# Mutating a nanobody against a Vagococcus DUF1828 domain-containing protein

The target, a DUF1828 domain-containing protein from Vagococcus or possibly one domain of it, has the sequence: MTYAELLLLSDHYDDEKEFLGDGYFRLRQKDGQHYELAYLKADACGTTSVNPQITVEVIDKKVRAVSLLDLFSTPVRNISESEATETLLEQELVALVLKFKAAKDL

The starting nanobody has the sequence: QVQLVESGGGLVRTGGSLRLSCAASGSTSKNLIFKWYRQAPGLQREWIATINSRGRTNYASSVEGRFTGSRENEETVYLYLNNLEPEDTAVYYCEVFPIGLEEFYWGQGTQVTVSS

Modelled complex:
């Protein structure tokens, strides 16, 4: 994703999750370089679980996926960036971004 | 070309308050995202607040609860600095991102000095 695309999404979503269709969407800026994009579903405990949450790092206005957490899947996924996971994280980020865009016709 | 003017800095005693402003002009987009940063001497520039085009705010943990951002209109935002401490001494900058453009603009900064 591009930084401009990230900022567009940040204008349409915020740090309070929003129910859209079949699940919840959340986007928050954690610090000057990190954002979290999350899709969440209701779990068996009456709360919500991320499915997934992807953390991106922004350096020089370039966006890179650095971690993925999925607490709804079986087994759960907790993926950090590495040479082995870089392609997977970017593929998952593309899919999550498309989900965010589709939910608000962006 | 977008131009940014920060203002409202000054000298204030510990525990004091200031209101900073950032005014953008010359943008063809009315959907502007503003970010506030600060830089103390010898330190890296630190993100402190984001104010999106709808007035929604996010804050760095270092300032949450003390600083409040607000949007006056499409082209002007404020940052209210409360309960200031000497460690808040820095040059405060705003950055603007016009949504739909691939360009980012910075102001020249406004100095905030907090005396003990």
């Amino acid at each position: 994703m591009t930084y401009a695309e990230l900022l567009l999404l940040s204008d349409h979503y915020d740090d309070e999750k929003e129910f859209l269709g079949d699940g919840y969407f959340r986007l928050r800026q954690k610090d000057g370089q990190h954002y979290e994009l999350a899709y969440l579903k209701a779990d068996a405990c009456g709360t919500t679980s991320v499915n997934p949450q992807i953390t991106v790092e922004v350096i020089d206005k370039k966006v890179r996926a650095v971690s993925l957490l999925d607490l709804f899947s079986t087994p759960v996924r907790n993926i950090s960036e590495s040479e082995a996971t870089e392609t997977l994280l970017e593929q998952e980020l593309v899919a999550l971004v498309l989900k965010f865009k589709a939910a608000k016709d962006l | 070309q977008v131009q940014l003017v920060e203002s409202g800095g000054g000298l204030v005693r510990t525990g004091g308050s200031l209101r900073l402003s950032c005014a953008a002009s010359g943008s063809t987009s009315k959907n502007l995202i503003f970010k506030w940063y600060r830089q103390a001497p010898g330190l890296q520039r630190e993100w402190i607040a984001t104010i999106n085009s709808r007035g929604r705010t996010n804050y760095a943990s270092s300032v949450e609860g003390r600083f409040t951002g607000s949007r006056e209109n499409e082209e002007t935002v404020y940052l209210y600095l409360n309960n200031l401490e000497p460690e808040d001494t820095a040059v405060y900058y705003c950055e603007v991102f016009p949504i739909g453009l691939e360009e980012f603009y910075w102001g020249q900064g406004t100095q905030v000095t907090v005396s003990s």

Numbering is sequential along each chain and follows no antibody scheme. All structures and binding effects here are computed predictions, not experimental findings.

The site includes a target helix bearing Y3, A4, L7 and D11, an acidic loop containing D14, and strands bearing Q29 and Y35. The nanobody meets the helix with I33 in CDR1, S53 in CDR2, and F97, I99 and F104 in CDR3. Its R56 reaches the acidic loop, while its K35, T50 and framework W47 contact the strands.

Each candidate is compared with the parent sequence, the best design so far, from which it is made.

## Candidate 1: N58T, F97I and F104E

Given N58T, F97I and F104E, the model would expect diminished binding. In CDR3, F97 rests against target A4 and L7, and F104 against target Y3, L7 and K61. I97 only grazes the helix, and E104 makes just a salt bridge to target K61, which binder E95 loses. Removing aromatic packing probably outweighs the closer fit of T58 against target Q29.

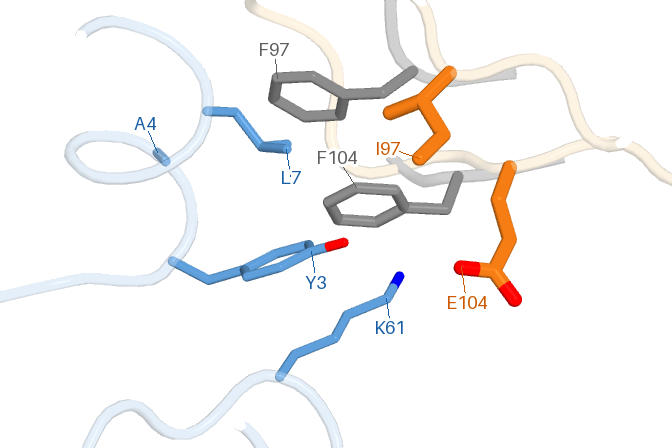
F104E and F97I near target Y3, A4, L7 and K61, with old side chains gray, new ones orange and target residues blue. Each close-up shows one of several predicted models, with close polar atoms joined by dashes; the text goes by what most predictions agree on, which may be fewer bonds.

## Candidate 2: I33Q, N52T and R56Y

Predicted affinity after I33Q, N52T and R56Y stands about level with that of the parent sequence, which is retained. Q33 trades packing against target L7 and D11 for hydrogen bonds to target S10 and D11, and T52 settles against the same aspartate. Y56 still lies against target D14 but cannot form arginine's salt bridge. Gains and losses may cancel.

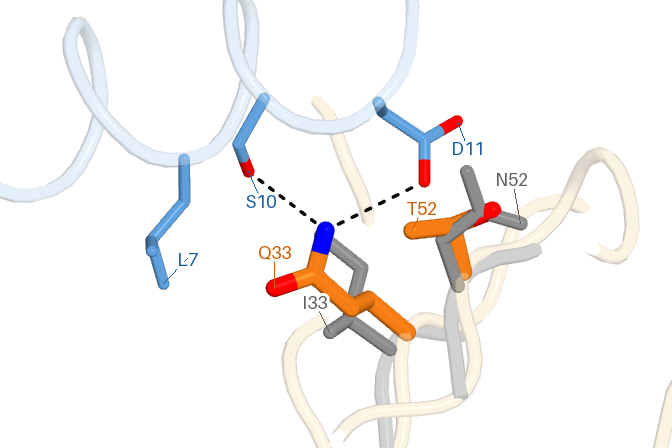
I33Q and N52T beside target L7, S10 and D11.

## Candidate 3: I33K, R54K and T57V

One would expect the I33K, R54K and T57V variant to bind far more weakly than the parent sequence. No reliable complex emerges, so its contacts are unknown. Of the original residues, only I33 packs firmly against the target. A charge beside hydrophobic target L7 is a plausible cause, though the mutations are not separated.

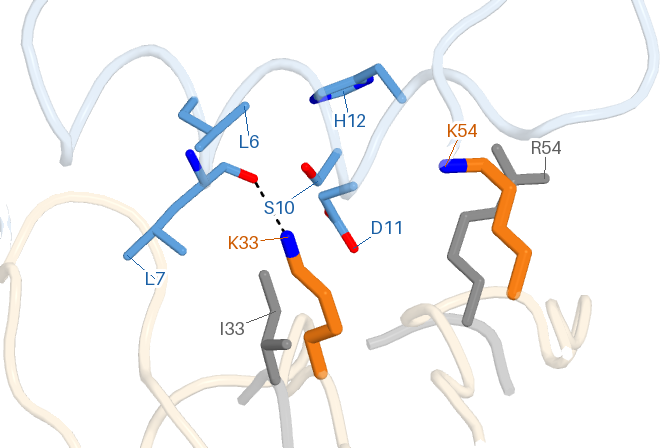
I33K and R54K near target L7, S10, D11 and H12.

## Candidate 4: S53N and I99P

Given S53N and I99P, the model would expect greatly diminished binding, and it cannot place the nanobody with confidence. Both original residues engage target D11, S53 through backbone and side-chain hydrogen bonds and I99 through packing. Asparagine may fit poorly, proline may distort CDR3, or both.

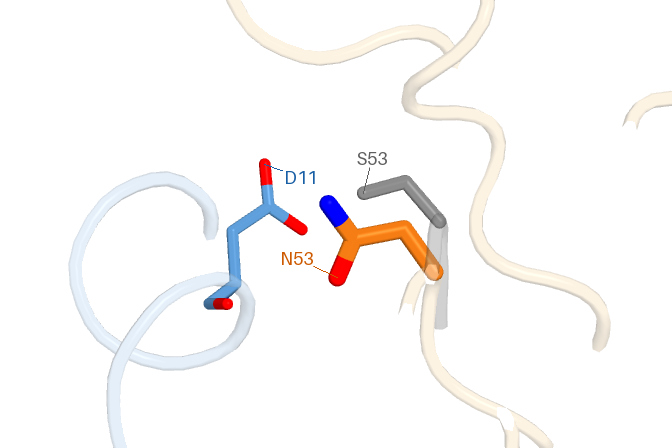
S53N beside target D11.

## Candidate 5: S53K

Computed affinity after S53K stands far below that of the parent sequence. This mutation alone leaves the binding arrangement uncertain. Although lysine complements the charge of target D11, the result suggests that serine's small size and short-range hydrogen bonding matter more.

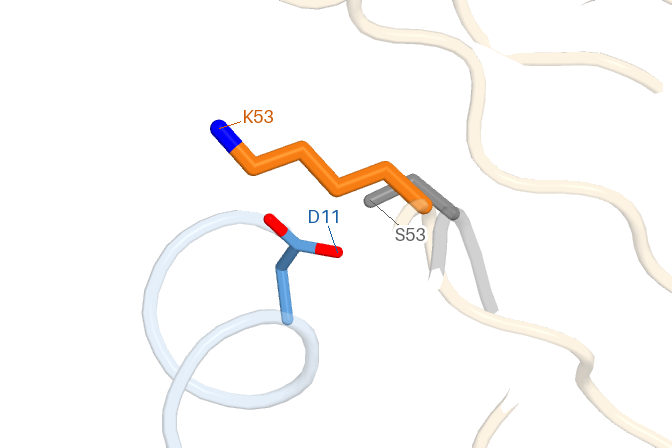
S53K beside target D11.

## Candidate 6: K35Y

One would expect the K35Y variant to bind much more weakly than the parent sequence. Binder K35 hydrogen-bonds to target Y3 and Y35, linking helix and strand. The mutant yields no dependable structure, perhaps because a rigid ring cannot fit where the flexible lysine reaches both partners.

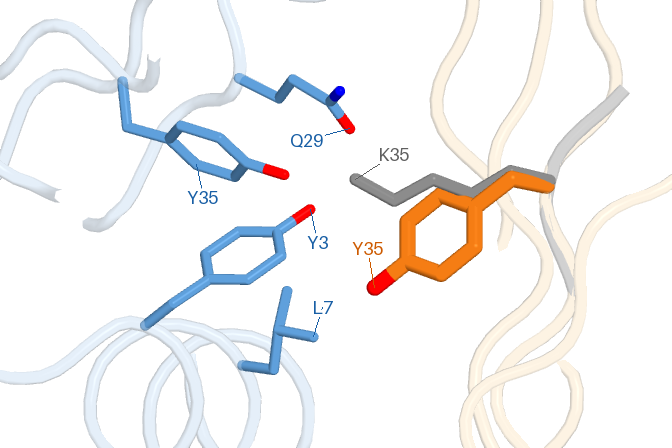
Binder K35Y among target Y3, L7, Q29 and Y35.

## Candidate 7: N52H and S53D

Given N52H and S53D, the model would expect reduced binding. H52 turns glancing contacts with target S10 and D11 into packing and hydrogen bonds. D53 keeps the backbone hydrogen bond to target D11 but replaces a bonded hydroxyl with a like charge. Repulsion probably outweighs whatever histidine adds.

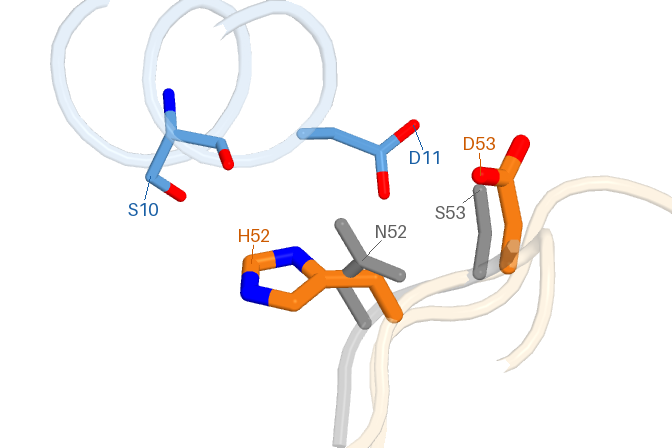
N52H and S53D beside target S10 and D11.

## Candidate 8: N58Q and L101T

Predicted affinity after N58Q and L101T stands above that of the parent sequence. In CDR2, N58 only brushes target D15 and Q29, whereas the longer glutamine hydrogen-bonds to the backbone of target Q29. In CDR3, T101 lightly touches target A4, where leucine has no stable contact. Either could contribute, and both are carried forward.

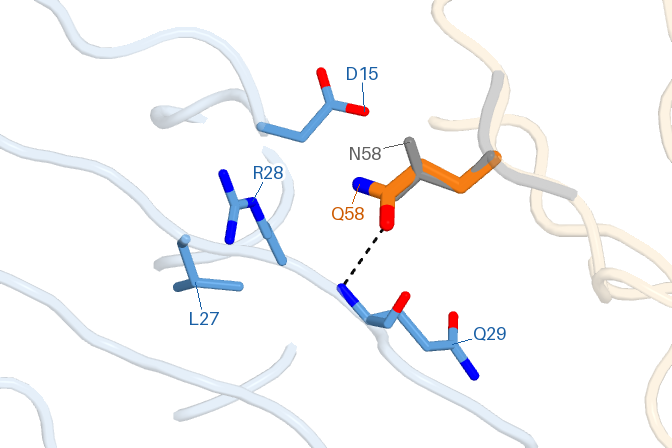
N58Q near target D15, L27, R28 and Q29.

## Candidate 9: Q58S

One would expect the Q58S variant to bind about as tightly as the new parent sequence. Serine loses the hydrogen bond to the backbone of target Q29 and scarcely reaches that residue, suggesting that the bond contributes little. The parent sequence keeps Q58.

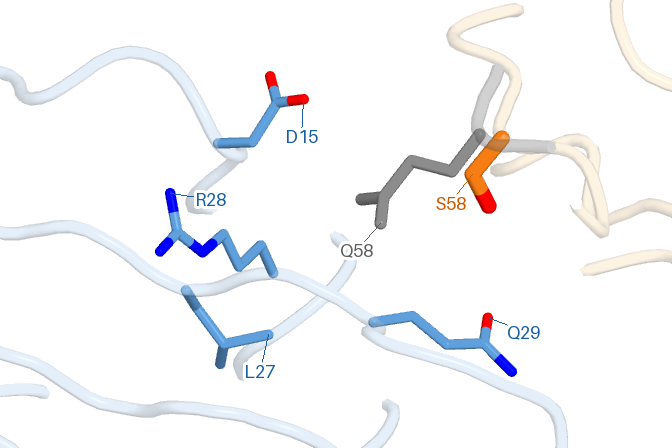
Q58S near target D15, L27, R28 and Q29.

## Candidate 10: S53N and R56A

Given S53N and R56A, the model would expect sharply diminished binding. N53 retains only the backbone hydrogen bond to target D11, and A56 gives up both packing and the salt bridge with target D14. CDR2 thus loosens its hold on two aspartates at once, which probably explains the large loss.

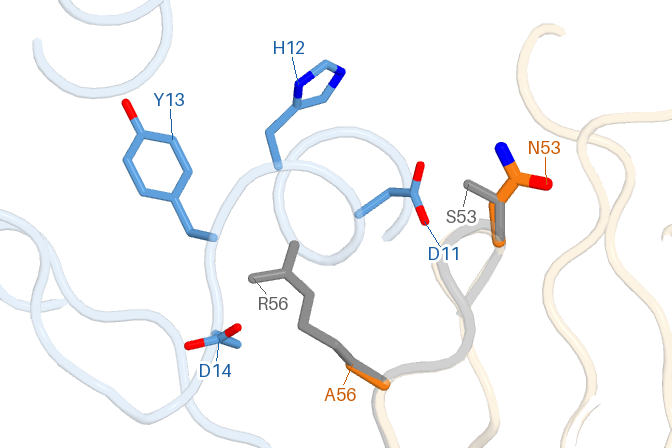
R56A and S53N along target D11, H12, Y13 and D14.

## Candidate 11: I33L and R54Y

Modelled affinity after I33L and R54Y stands roughly level with that of the parent sequence, and neither is adopted. L33 meets target L7 and D11 more loosely than isoleucine. Y54 removes a positive charge near target K104 and leans on target D11, possibly offsetting that looser fit.

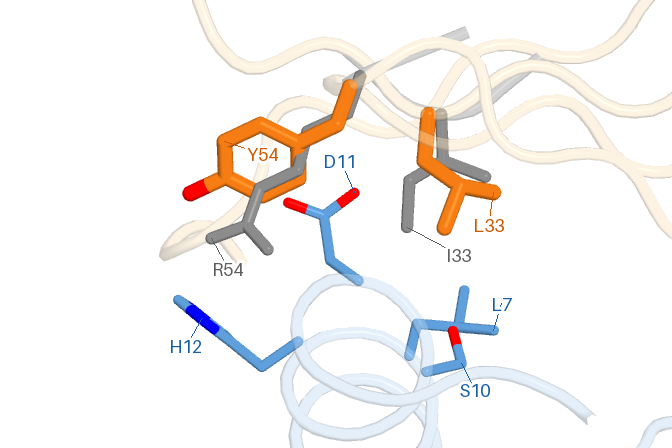
I33L and R54Y near target L7, S10, D11 and H12.

## Candidate 12: K35V and S53K

One would expect the K35V and S53K variant to bind far more weakly than the parent sequence. Side chains that hydrogen-bond to target Y3, Y35 and D11 are replaced, and no credible complex results. Because S53K alone is so damaging, the effect of valine cannot be judged.

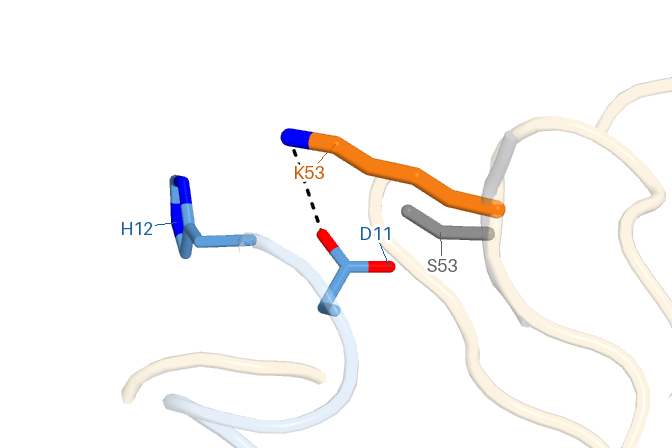
S53K beside target D11 and H12.

## Candidate 13: Q58N

Given Q58N, the model would expect essentially unaltered binding, so Q58 stays. Asparagine loses the bond to the backbone of target Q29 and only skims target R28 and Q29. This reversion leaves L101T as the sole difference from the start, pointing to threonine as the likelier source of candidate 8's gain. Its faint contact does not explain why.

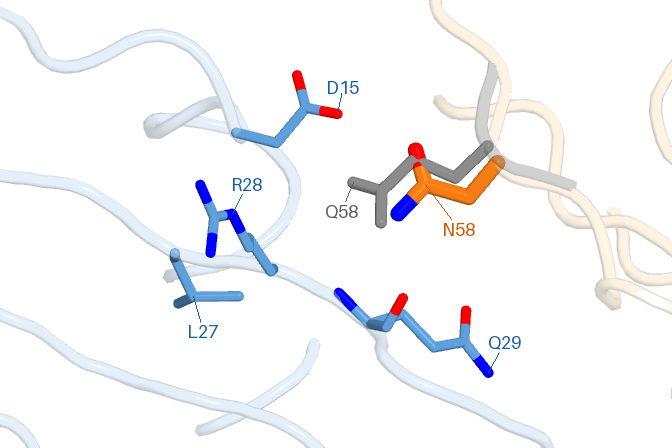
Q58N near target D15, L27, R28 and Q29.

## Candidate 14: R54K and I99F

Predicted affinity after R54K and I99F stands below that of the parent sequence. Where R54 sits near positively charged target K104, K54 forms a salt bridge with target D11 and a hydrogen bond to its backbone. F99 extends packing from target D11 to L7 and L8. These gains do not explain the decline, although binder K35 loses its bond to target Y3, hinting that the interface shifts.

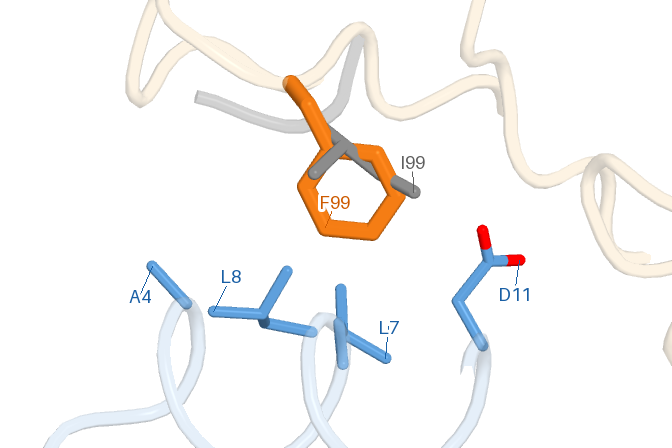
I99F near target A4, L7, L8 and D11.

## Candidate 15: R54K and T101E

One would expect the R54K and T101E variant to bind more weakly than the parent sequence. K54 again pairs with target D11, and binder K35 again loses its bond to target Y3. E101, like threonine, only grazes target A4. Glutamate may be unwelcome near an acidic site, but the contacts give no clear cause.

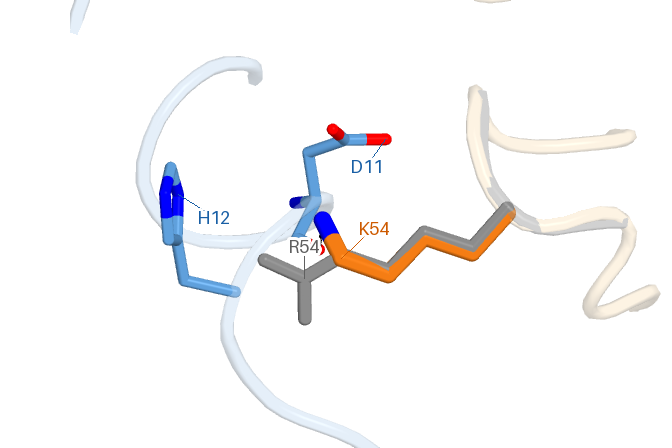
R54K beside target D11 and H12.

## Candidate 16: S53Y

Given S53Y, the model would expect severely diminished binding, with no trustworthy placement of the nanobody. Tyrosine retains a hydroxyl but holds it beyond a bulky ring, probably too far out to reproduce serine's hydrogen bond to target D11.

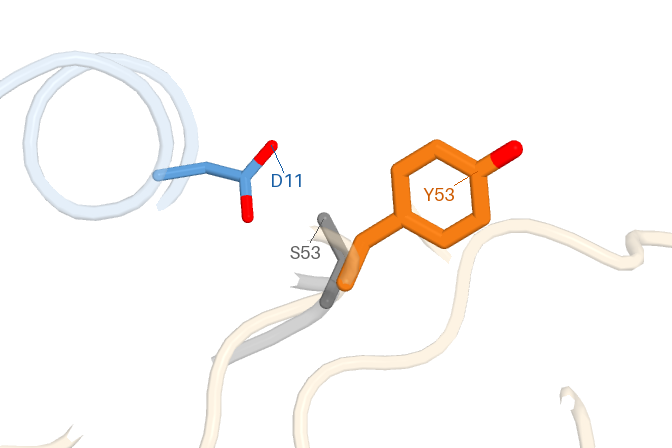
S53Y beside target D11.

## Candidate 17: I33S and R56S

Computed affinity after I33S and R56S stands below that of the parent sequence. S33 loses contact with target L7 and hardly reaches target D11. S56 offers target D14 a hydrogen bond in place of packing and a salt bridge. Since candidate 2 tolerates larger replacements at both positions, lost bulk is a reasonable explanation.

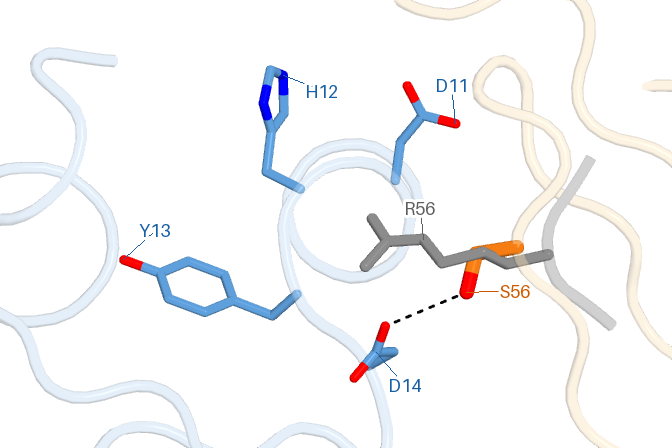
R56S along target D11, H12, Y13 and D14.

## Candidate 18: I33L, R54K and P98V

One would expect the I33L, R54K and P98V variant to bind more tightly than the parent sequence. L33 touches the target helix more lightly than isoleucine, and K54 makes the salt bridge to target D11 also seen in candidates 14 and 15, both predicted to be weaker. Position 98 has no stable target contact before or after, but binder E102 now rests on target A4. Removing proline may let CDR3 settle differently, although no variant isolates this. All three mutations are carried forward.

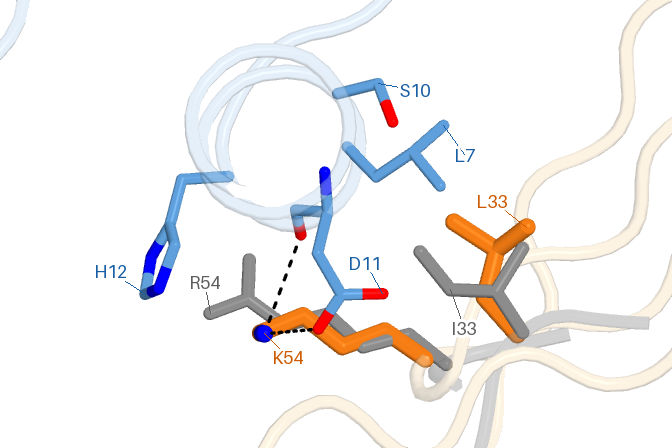
I33L and R54K near target L7, S10, D11 and H12.

## Candidate 19: N52S

Given N52S, the model would expect improved binding. Both side chains lie against target D11, and the new contacts arise elsewhere. Binder L33 packs against target S10, while binder R56 gains packing with target H12 and a salt bridge to target E18. The smaller serine may let its neighbors approach more closely, and it is kept.

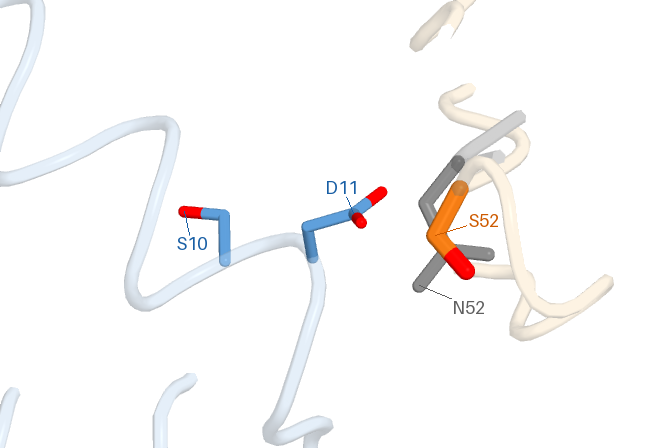
N52S beside target S10 and D11.

## The resulting design: I33L, N52S, R54K, N58Q, P98V and L101T

Candidate 19 is the best design overall, with a confidently modelled interface and predicted binding far better than that of the start.

Its sequence is: QVQLVESGGGLVRTGGSLRLSCAASGSTSKNLLFKWYRQAPGLQREWIATISSKGRTQYASSVEGRFTGSRENEETVYLYLNNLEPEDTAVYYCEVFVIGTEEFYWGQGTQVTVSS

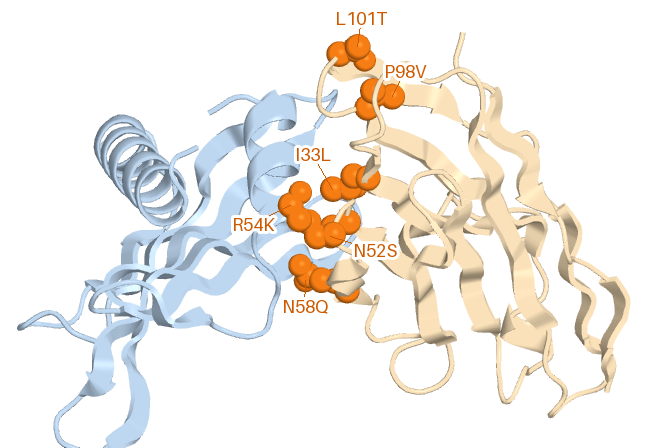
The whole final complex, with the target pale blue, the binder pale orange and side chains that differ from the start as orange spheres.

## What the target wants from a binder

The predictions favor a close fit of CDR2 around target D11. Serine is preferred to asparagine at binder position 52, and every candidate that replaces S53 fares worse. Binder K35, bonding to target Y3 and Y35, also appears central, while W47 and T50 contact the strands but are untested.

Evidence from combined mutations is less certain. It favors aromatic F97 and F104 against the target helix, isoleucine at binder position 99, a medium-sized uncharged residue at 33, and a large one at 56, where arginine can pair with target D14 and E18. Binder T101 appears helpful, K54 and V98 are favored only as a set with L33, and position 58 accepts glutamine, asparagine or serine.

The predictions disfavor bulk or charge at binder position 53 and tyrosine at 35. More tentatively, they advise against lysine at 33, stripping the rings from 97 and 104, and shrinking 33 and 56 together.